Nanobody recognition of a Microbulbifer thioesterase

Target, a thioesterase from Microbulbifer: MSEAPRNLLHQETLAVRWGDMDAFGHINNATYFTYFEQCRCSWLASIYSSGALSSNQGGGPVLLNASANFHLPLVFPASITVSMYGGIPGRSSFNSYYEIRDKDNTDKLYTTGEAKIVWVGQQAGKSMPIPDDIRALLPTA

Starting nanobody (both chains are numbered sequentially): QVQLVESGGGLVQAGGSLRLSCAASGFTVSEHIMYWYRQAPGKEREWVAAIAPYPGSAEYADSVKGRFTISRDNAKNTVYLQMNSLKPEDTAVYYCYVSLNGMYWGQGTQVTVSA

Every structure and outcome here is computed, with changes in binding judged by a predicted score for the interface and never by experiment.

1. The opening round combines A52V and E59V in CDR2. A52 grazes target L8 and Q11, while E59 packs against target Y85 and hydrogen-bonds to it. By the score the variant is about level with the starting design, which remains the current lead. The nanobody adopts a different pose, with V52 brushing target L8 and L9 and V59 brushing N7, A136 and L137, so neither replacement can be judged in its original surroundings.

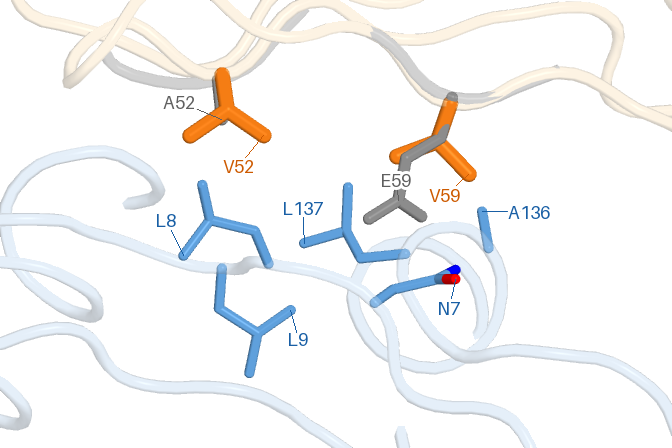
E59V and A52V near target N7, L8, L9, A136 and L137, with the old binder laid onto the new pose (old side chains gray, new ones orange, target residues blue). Throughout, dashed lines are the polar contacts of just the one model drawn; a bond that most other predictions lack is treated as absent in the text.

2. A52V is now joined by Y54D in CDR2 and N101R in CDR3. A52 lies loosely beside target L8 and Q11, Y54 rests on target K103 and bonds to Q11 through its backbone, and N101 skims target S46, S49 and S50. The result is far superior and becomes the current lead. V52 packs against Q11, and R101 hydrogen-bonds to the backbones of S46 and S49. D54 has no lasting contact, and binder I33 and P55 lose touch with target L8 and T106, respectively. Closer packing and the new bonds plausibly outweigh these losses, though the credit cannot be divided.

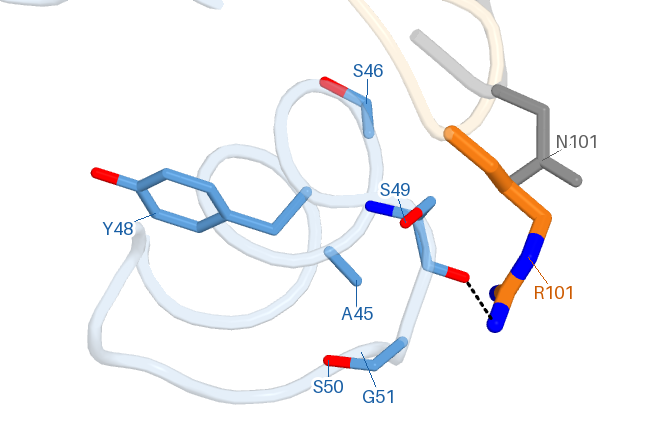
N101R beside target A45, S46 and Y48 to G51.

3. S99E alters a CDR3 serine that packs against and hydrogen-bonds to S46, in a target helix. The score marks it far inferior, and no reliable pose emerges. A long, charged side chain probably cannot be accommodated where a small hydroxyl fits.

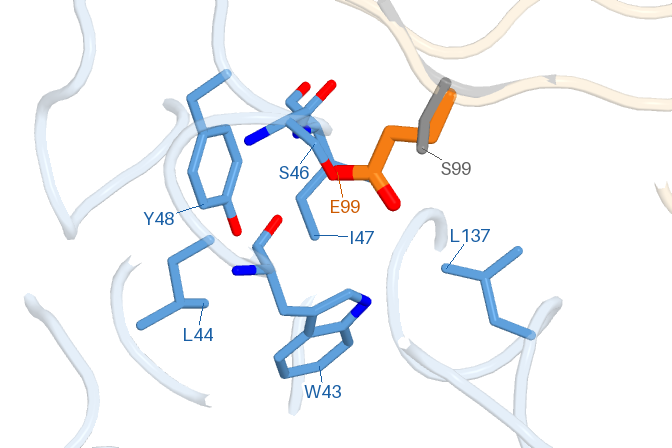
S99E near target W43, S46, I47 and L137, with the variant laid onto the earlier pose.

4. This round brings together I33N, G102V and M103L. In CDR1, I33 lies on H10 and Q11 of a target strand. In CDR3, G102 shares a backbone hydrogen bond with target S46, and M103 packs against target I47, D133 and L137. The combination is far inferior, and the model cannot place it with confidence. Lost nonpolar packing at 33 or crowding from the branched CDR3 residues could be responsible.

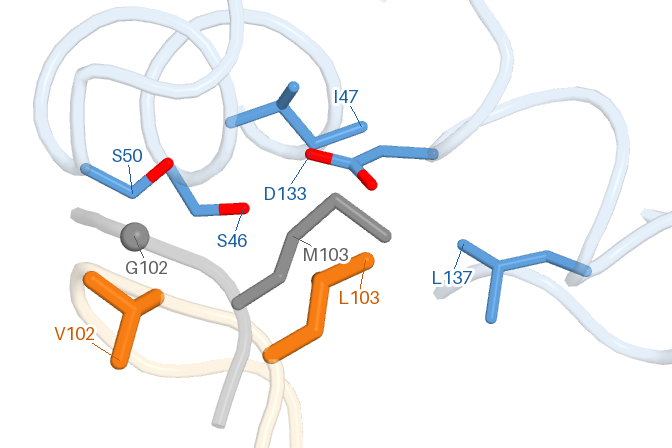
M103L and G102V near target S46, I47, S50, D133 and L137.

5. Y35W and G102L enlarge two backbone-binding residues: Y35 in CDR1 bonds to the main chain of target L9, and G102 to that of S46. The pair proves inferior to the current lead. W35 bonds to the backbone of target L8 instead and packs on L9, while L102 only grazes S46 and I47. The missing bond to S46 is a plausible cost.

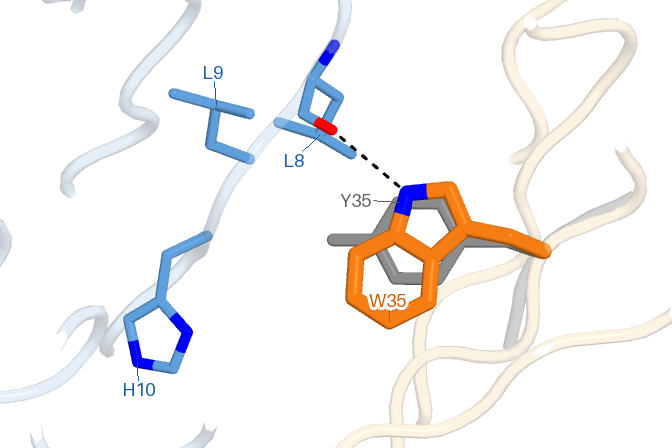
Y35W beside target L8, L9 and H10.

6. I33L, Y97W and R101F are tried together. I33 contacts target H10 and Q11, Y97 in CDR3 rests on target L137, and R101 bonds to the backbones of target S46 and S49. This variant is far inferior by the score. With no trustworthy pose, contacts cannot show which replacement is at fault.

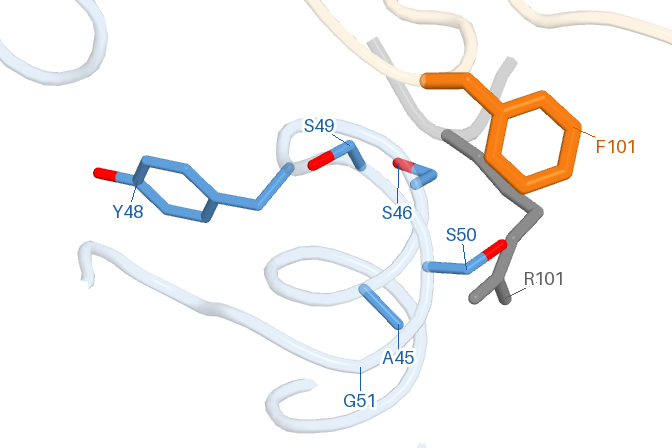
R101F near target A45, S46 and Y48 to G51.

7. P53V changes a CDR2 proline with no steady target contact, and L100N a CDR3 leucine whose backbone bonds to that of target S46. The design is superior and takes over as the current lead. V53 still makes no steady contact and N100 keeps the backbone bond, but binder D54 gains a salt bridge to target K103. Removing the neighboring proline may let D54 reach the lysine, although neither replacement is tested alone.

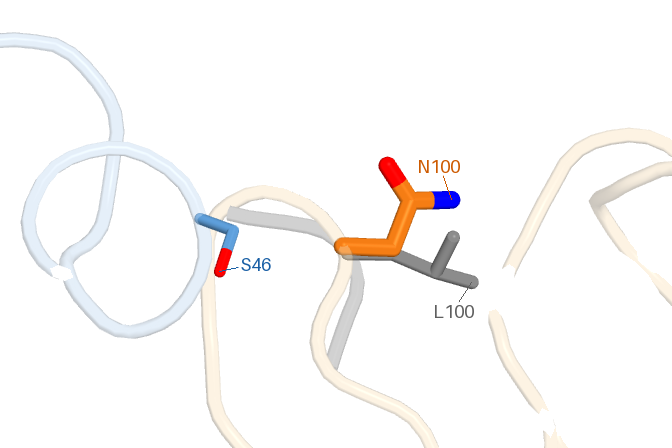
L100N beside target S46.

8. G102N, by itself, adds a polar side chain to the glycine bonded to the backbone of target S46. A far inferior score follows. N102 retains the bond, and binder R101 even gains a backbone bond to target S49, so the contacts do not explain the drop. The loop may need glycine's small size or conformational freedom.

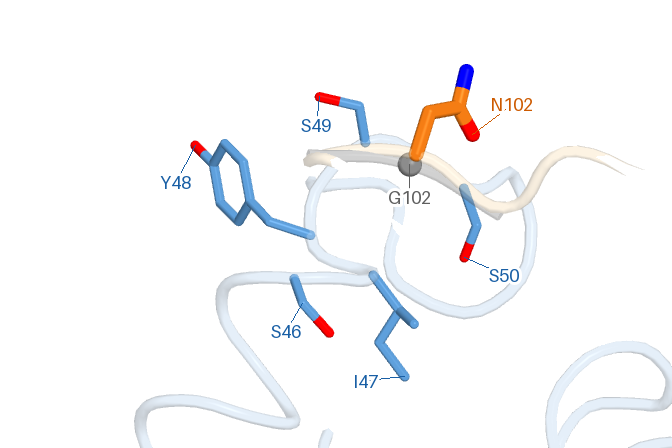
G102N beside target S46 to S50.

9. G102Y places an aromatic ring on the same glycine, the backbone partner of target S46. It is far inferior to the current lead and yields no dependable pose. This again suggests that the position tolerates a side chain poorly.

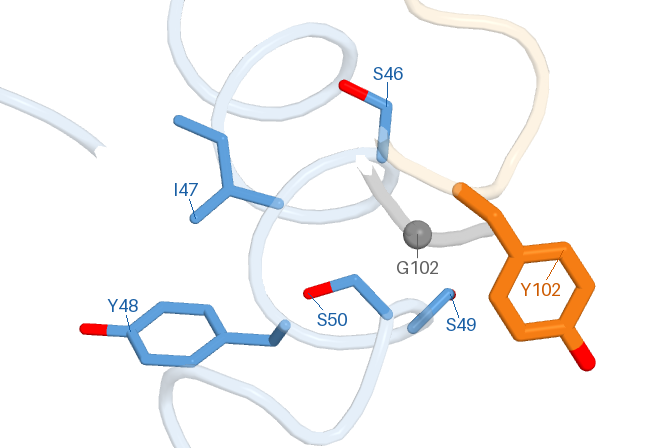
G102Y near target S46 to S50.

10. V52I adds one carbon to the CDR2 valine that packs against target Q11. By the score, the variant is far inferior. I52 still packs against Q11, leaving the result unexplained by contacts, though a tight limit on size is possible.

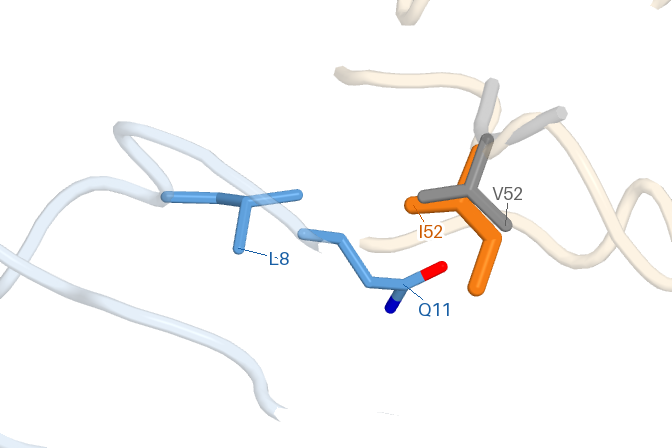
V52I beside target L8 and Q11.

11. S99N substitutes an amide for the hydroxyl of S99, which bonds to target S46 and packs against S46 and I47. It comes out far inferior. N99 keeps a hydrogen bond to S46 but loses the packing, and binder N100 loses its backbone bond to S46. New contacts from binder I33 and Y35 to target L8 do not compensate. The larger residue probably unseats CDR3 from the helix.

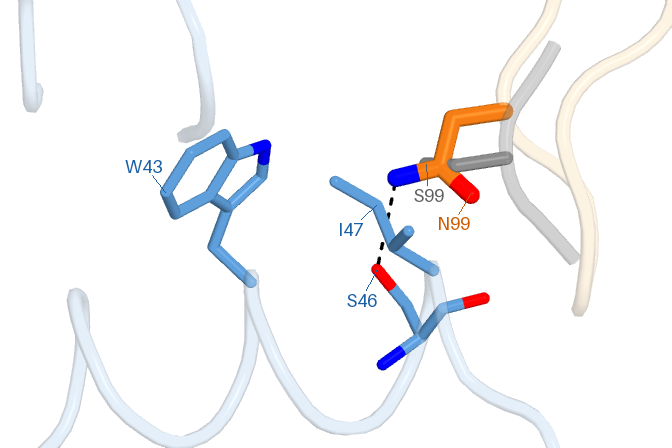
S99N near target W43, S46 and I47.

12. Y35I and R101K replace the residues bonded to the backbones of target L9 and S46, respectively. The score rates the pair far inferior. K101 preserves its backbone bond, whereas I35 merely brushes target L8. Loss of the tyrosine's hydrogen bond is the more visible cause, but the lysine may contribute.

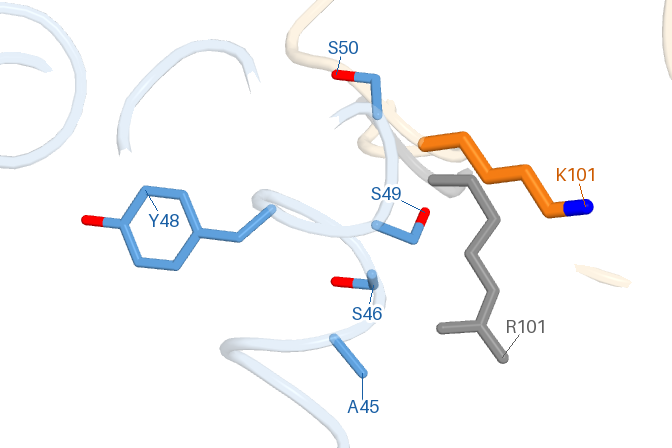
R101K beside target A45, S46, Y48, S49 and S50.

13. The replacements here are Y35K, E59S and G102T. Y35 bonds to the backbone of target L9, E59 bonds to and packs against target Y85, and G102 bonds to the backbone of target S46. Together they are far inferior. K35 reaches the backbones of both L8 and L9, and binder R101 gains a backbone bond to target S49, but S59 and T102 make only glancing contacts. The added bonds apparently cannot offset the weakened hold on Y85 and S46.

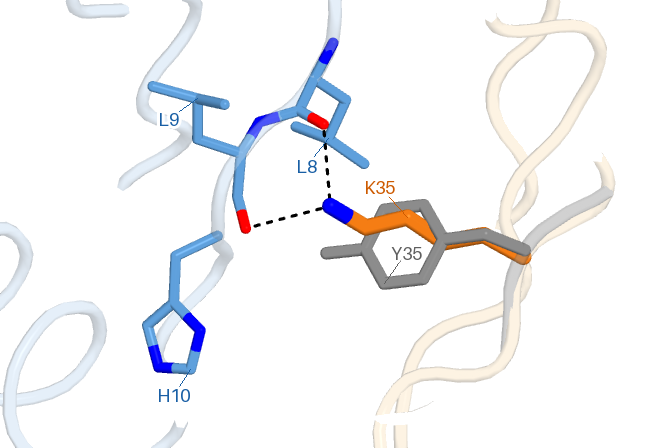
Y35K beside target L8, L9 and H10.

14. E59S and G102T are next combined with I33W. The outgoing E59, G102 and I33 contact target Y85, S46, and H10 with Q11, respectively. The outcome is far inferior, with no credible pose. Tryptophan may crowd the target strand, but its two companions also score poorly in round 13, so its share is uncertain.

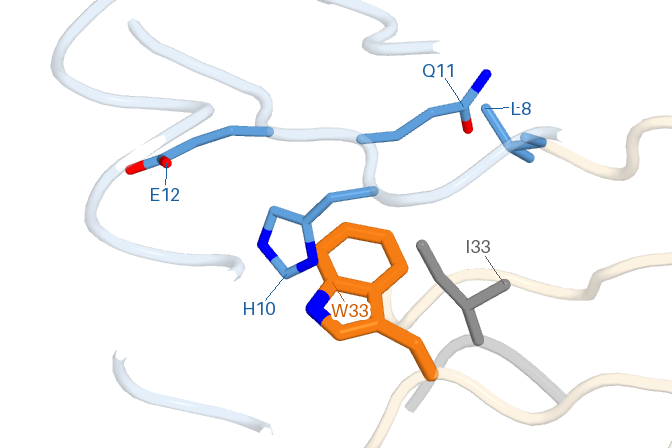
I33W near target L8, H10, Q11 and E12.

15. S99W and R101I both act on CDR3, where S99 contacts target S46 and I47 and R101 bonds to the S46 backbone. This design is far inferior by the score and cannot be placed reliably. An oversized residue at 99 would fit the glutamate and asparagine results, although I101 may add to the penalty.

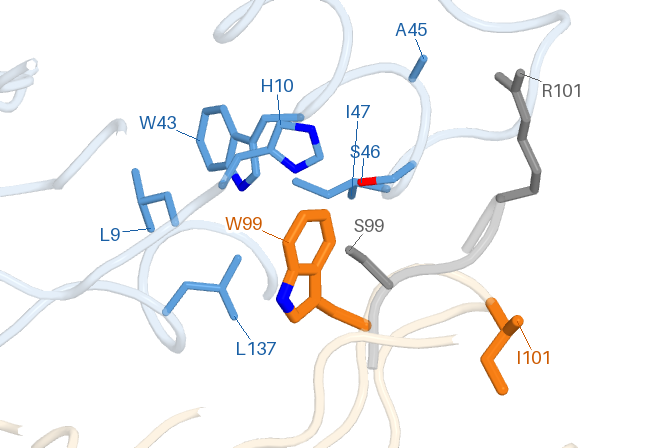
S99W and R101I near target L9, H10, W43, A45, S46, I47 and L137.

16. E59V is tried alone, removing the glutamate that packs against and hydrogen-bonds to target Y85. The variant is superior and becomes the current lead. V59 packs against both L8 and Y85 of the target, and binder framework residue W47 now reaches L8 too. A small hydrophobic cluster seems to be worth more than the lost hydrogen bond. The same replacement accompanies no gain in round 1, where the sequence and pose differ.

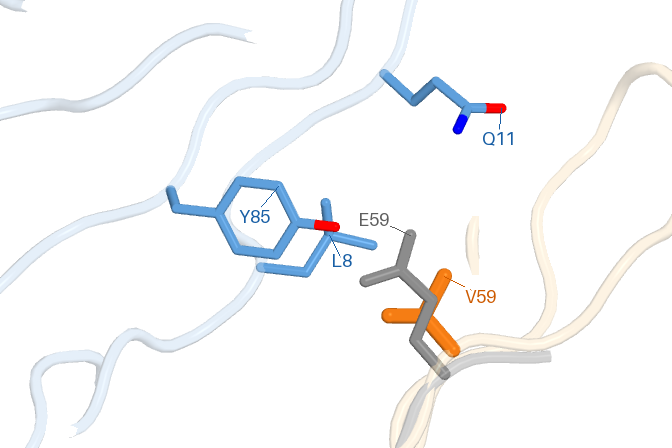
E59V beside target L8, Q11 and Y85.

17. I33M, Y35M and G102S replace the contact with target H10 and Q11 and the bonds to the backbones of target L9 and S46. The score is far inferior. The pose shifts: M33 packs against L8 and H10, M35 rests on L9 without a hydrogen bond, and S102 keeps the bond to S46. Flexible methionines may locate the strand less precisely, and the loss of glycine may also count.

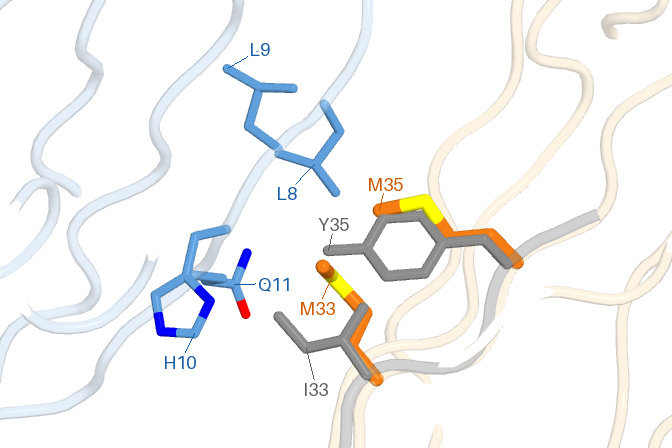
I33M and Y35M beside target L8 to Q11.

18. V52G, V59E and M103L alter three packing residues: V52 on target Q11, V59 on L8 and Y85, and M103 on I47, D133 and L137. The variant is far inferior to the current lead. G52 hardly reaches Q11, E59 regains the bond to Y85 while touching L8, and L103 loses L137. Thinner packing and the reversal of round 16 probably both contribute.

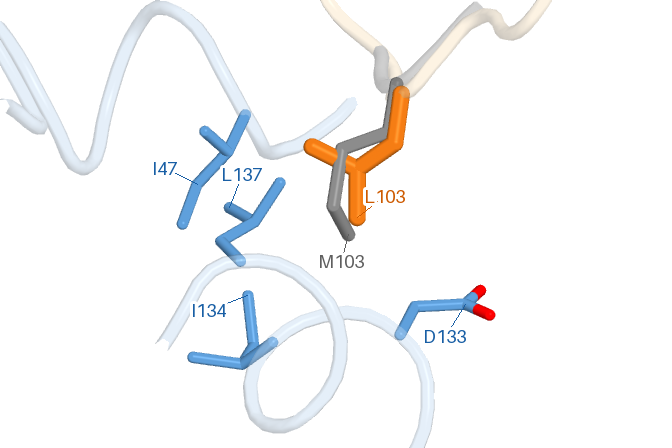
M103L near target I47, D133, I134 and L137.

The best design is that of round 16, carrying A52V, P53V, Y54D, E59V, L100N and N101R. It has a confidently predicted interface and is far superior to the start by the score.

Final nanobody: QVQLVESGGGLVQAGGSLRLSCAASGFTVSEHIMYWYRQAPGKEREWVAAIVVDPGSAVYADSVKGRFTISRDNAKNTVYLQMNSLKPEDTAVYYCYVSNRGMYWGQGTQVTVSA

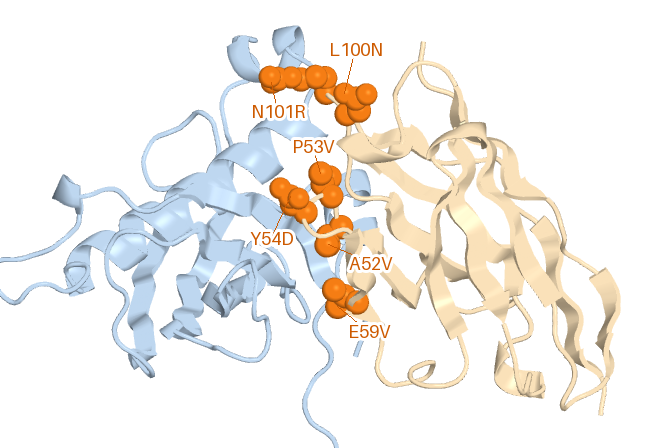
The final complex, with the target pale blue, the binder pale orange and side chains that differ from the start as orange spheres.

The predictions favor a binder that engages three patches on this target. At the helix bearing S46 and I47, they favor a small serine at binder position 99 and backbone hydrogen bonds from N100, R101 and G102. Larger residues at 99 and any side chain at 102 are best avoided, since every such variant scores lower, even when the hydrogen bond survives.

Along target N7 to Q11 and neighboring Y85, the models favor compact hydrophobic residues at binder positions 33, 52 and 59, supported by W47, with Y35 bonding to the strand's backbone. Valine is preferred to isoleucine at 52 and, in this pose, to glutamate at 59. Around target L137, binder Y37, Y97, M103 and W105 supply aromatic and nonpolar packing, with Y37 also bonding to the backbone. The case for keeping I33, Y35, Y97 and M103 is less direct, because they change only in combinations. Throughout, close fit appears to count for more than added bulk or extra hydrogen bonds.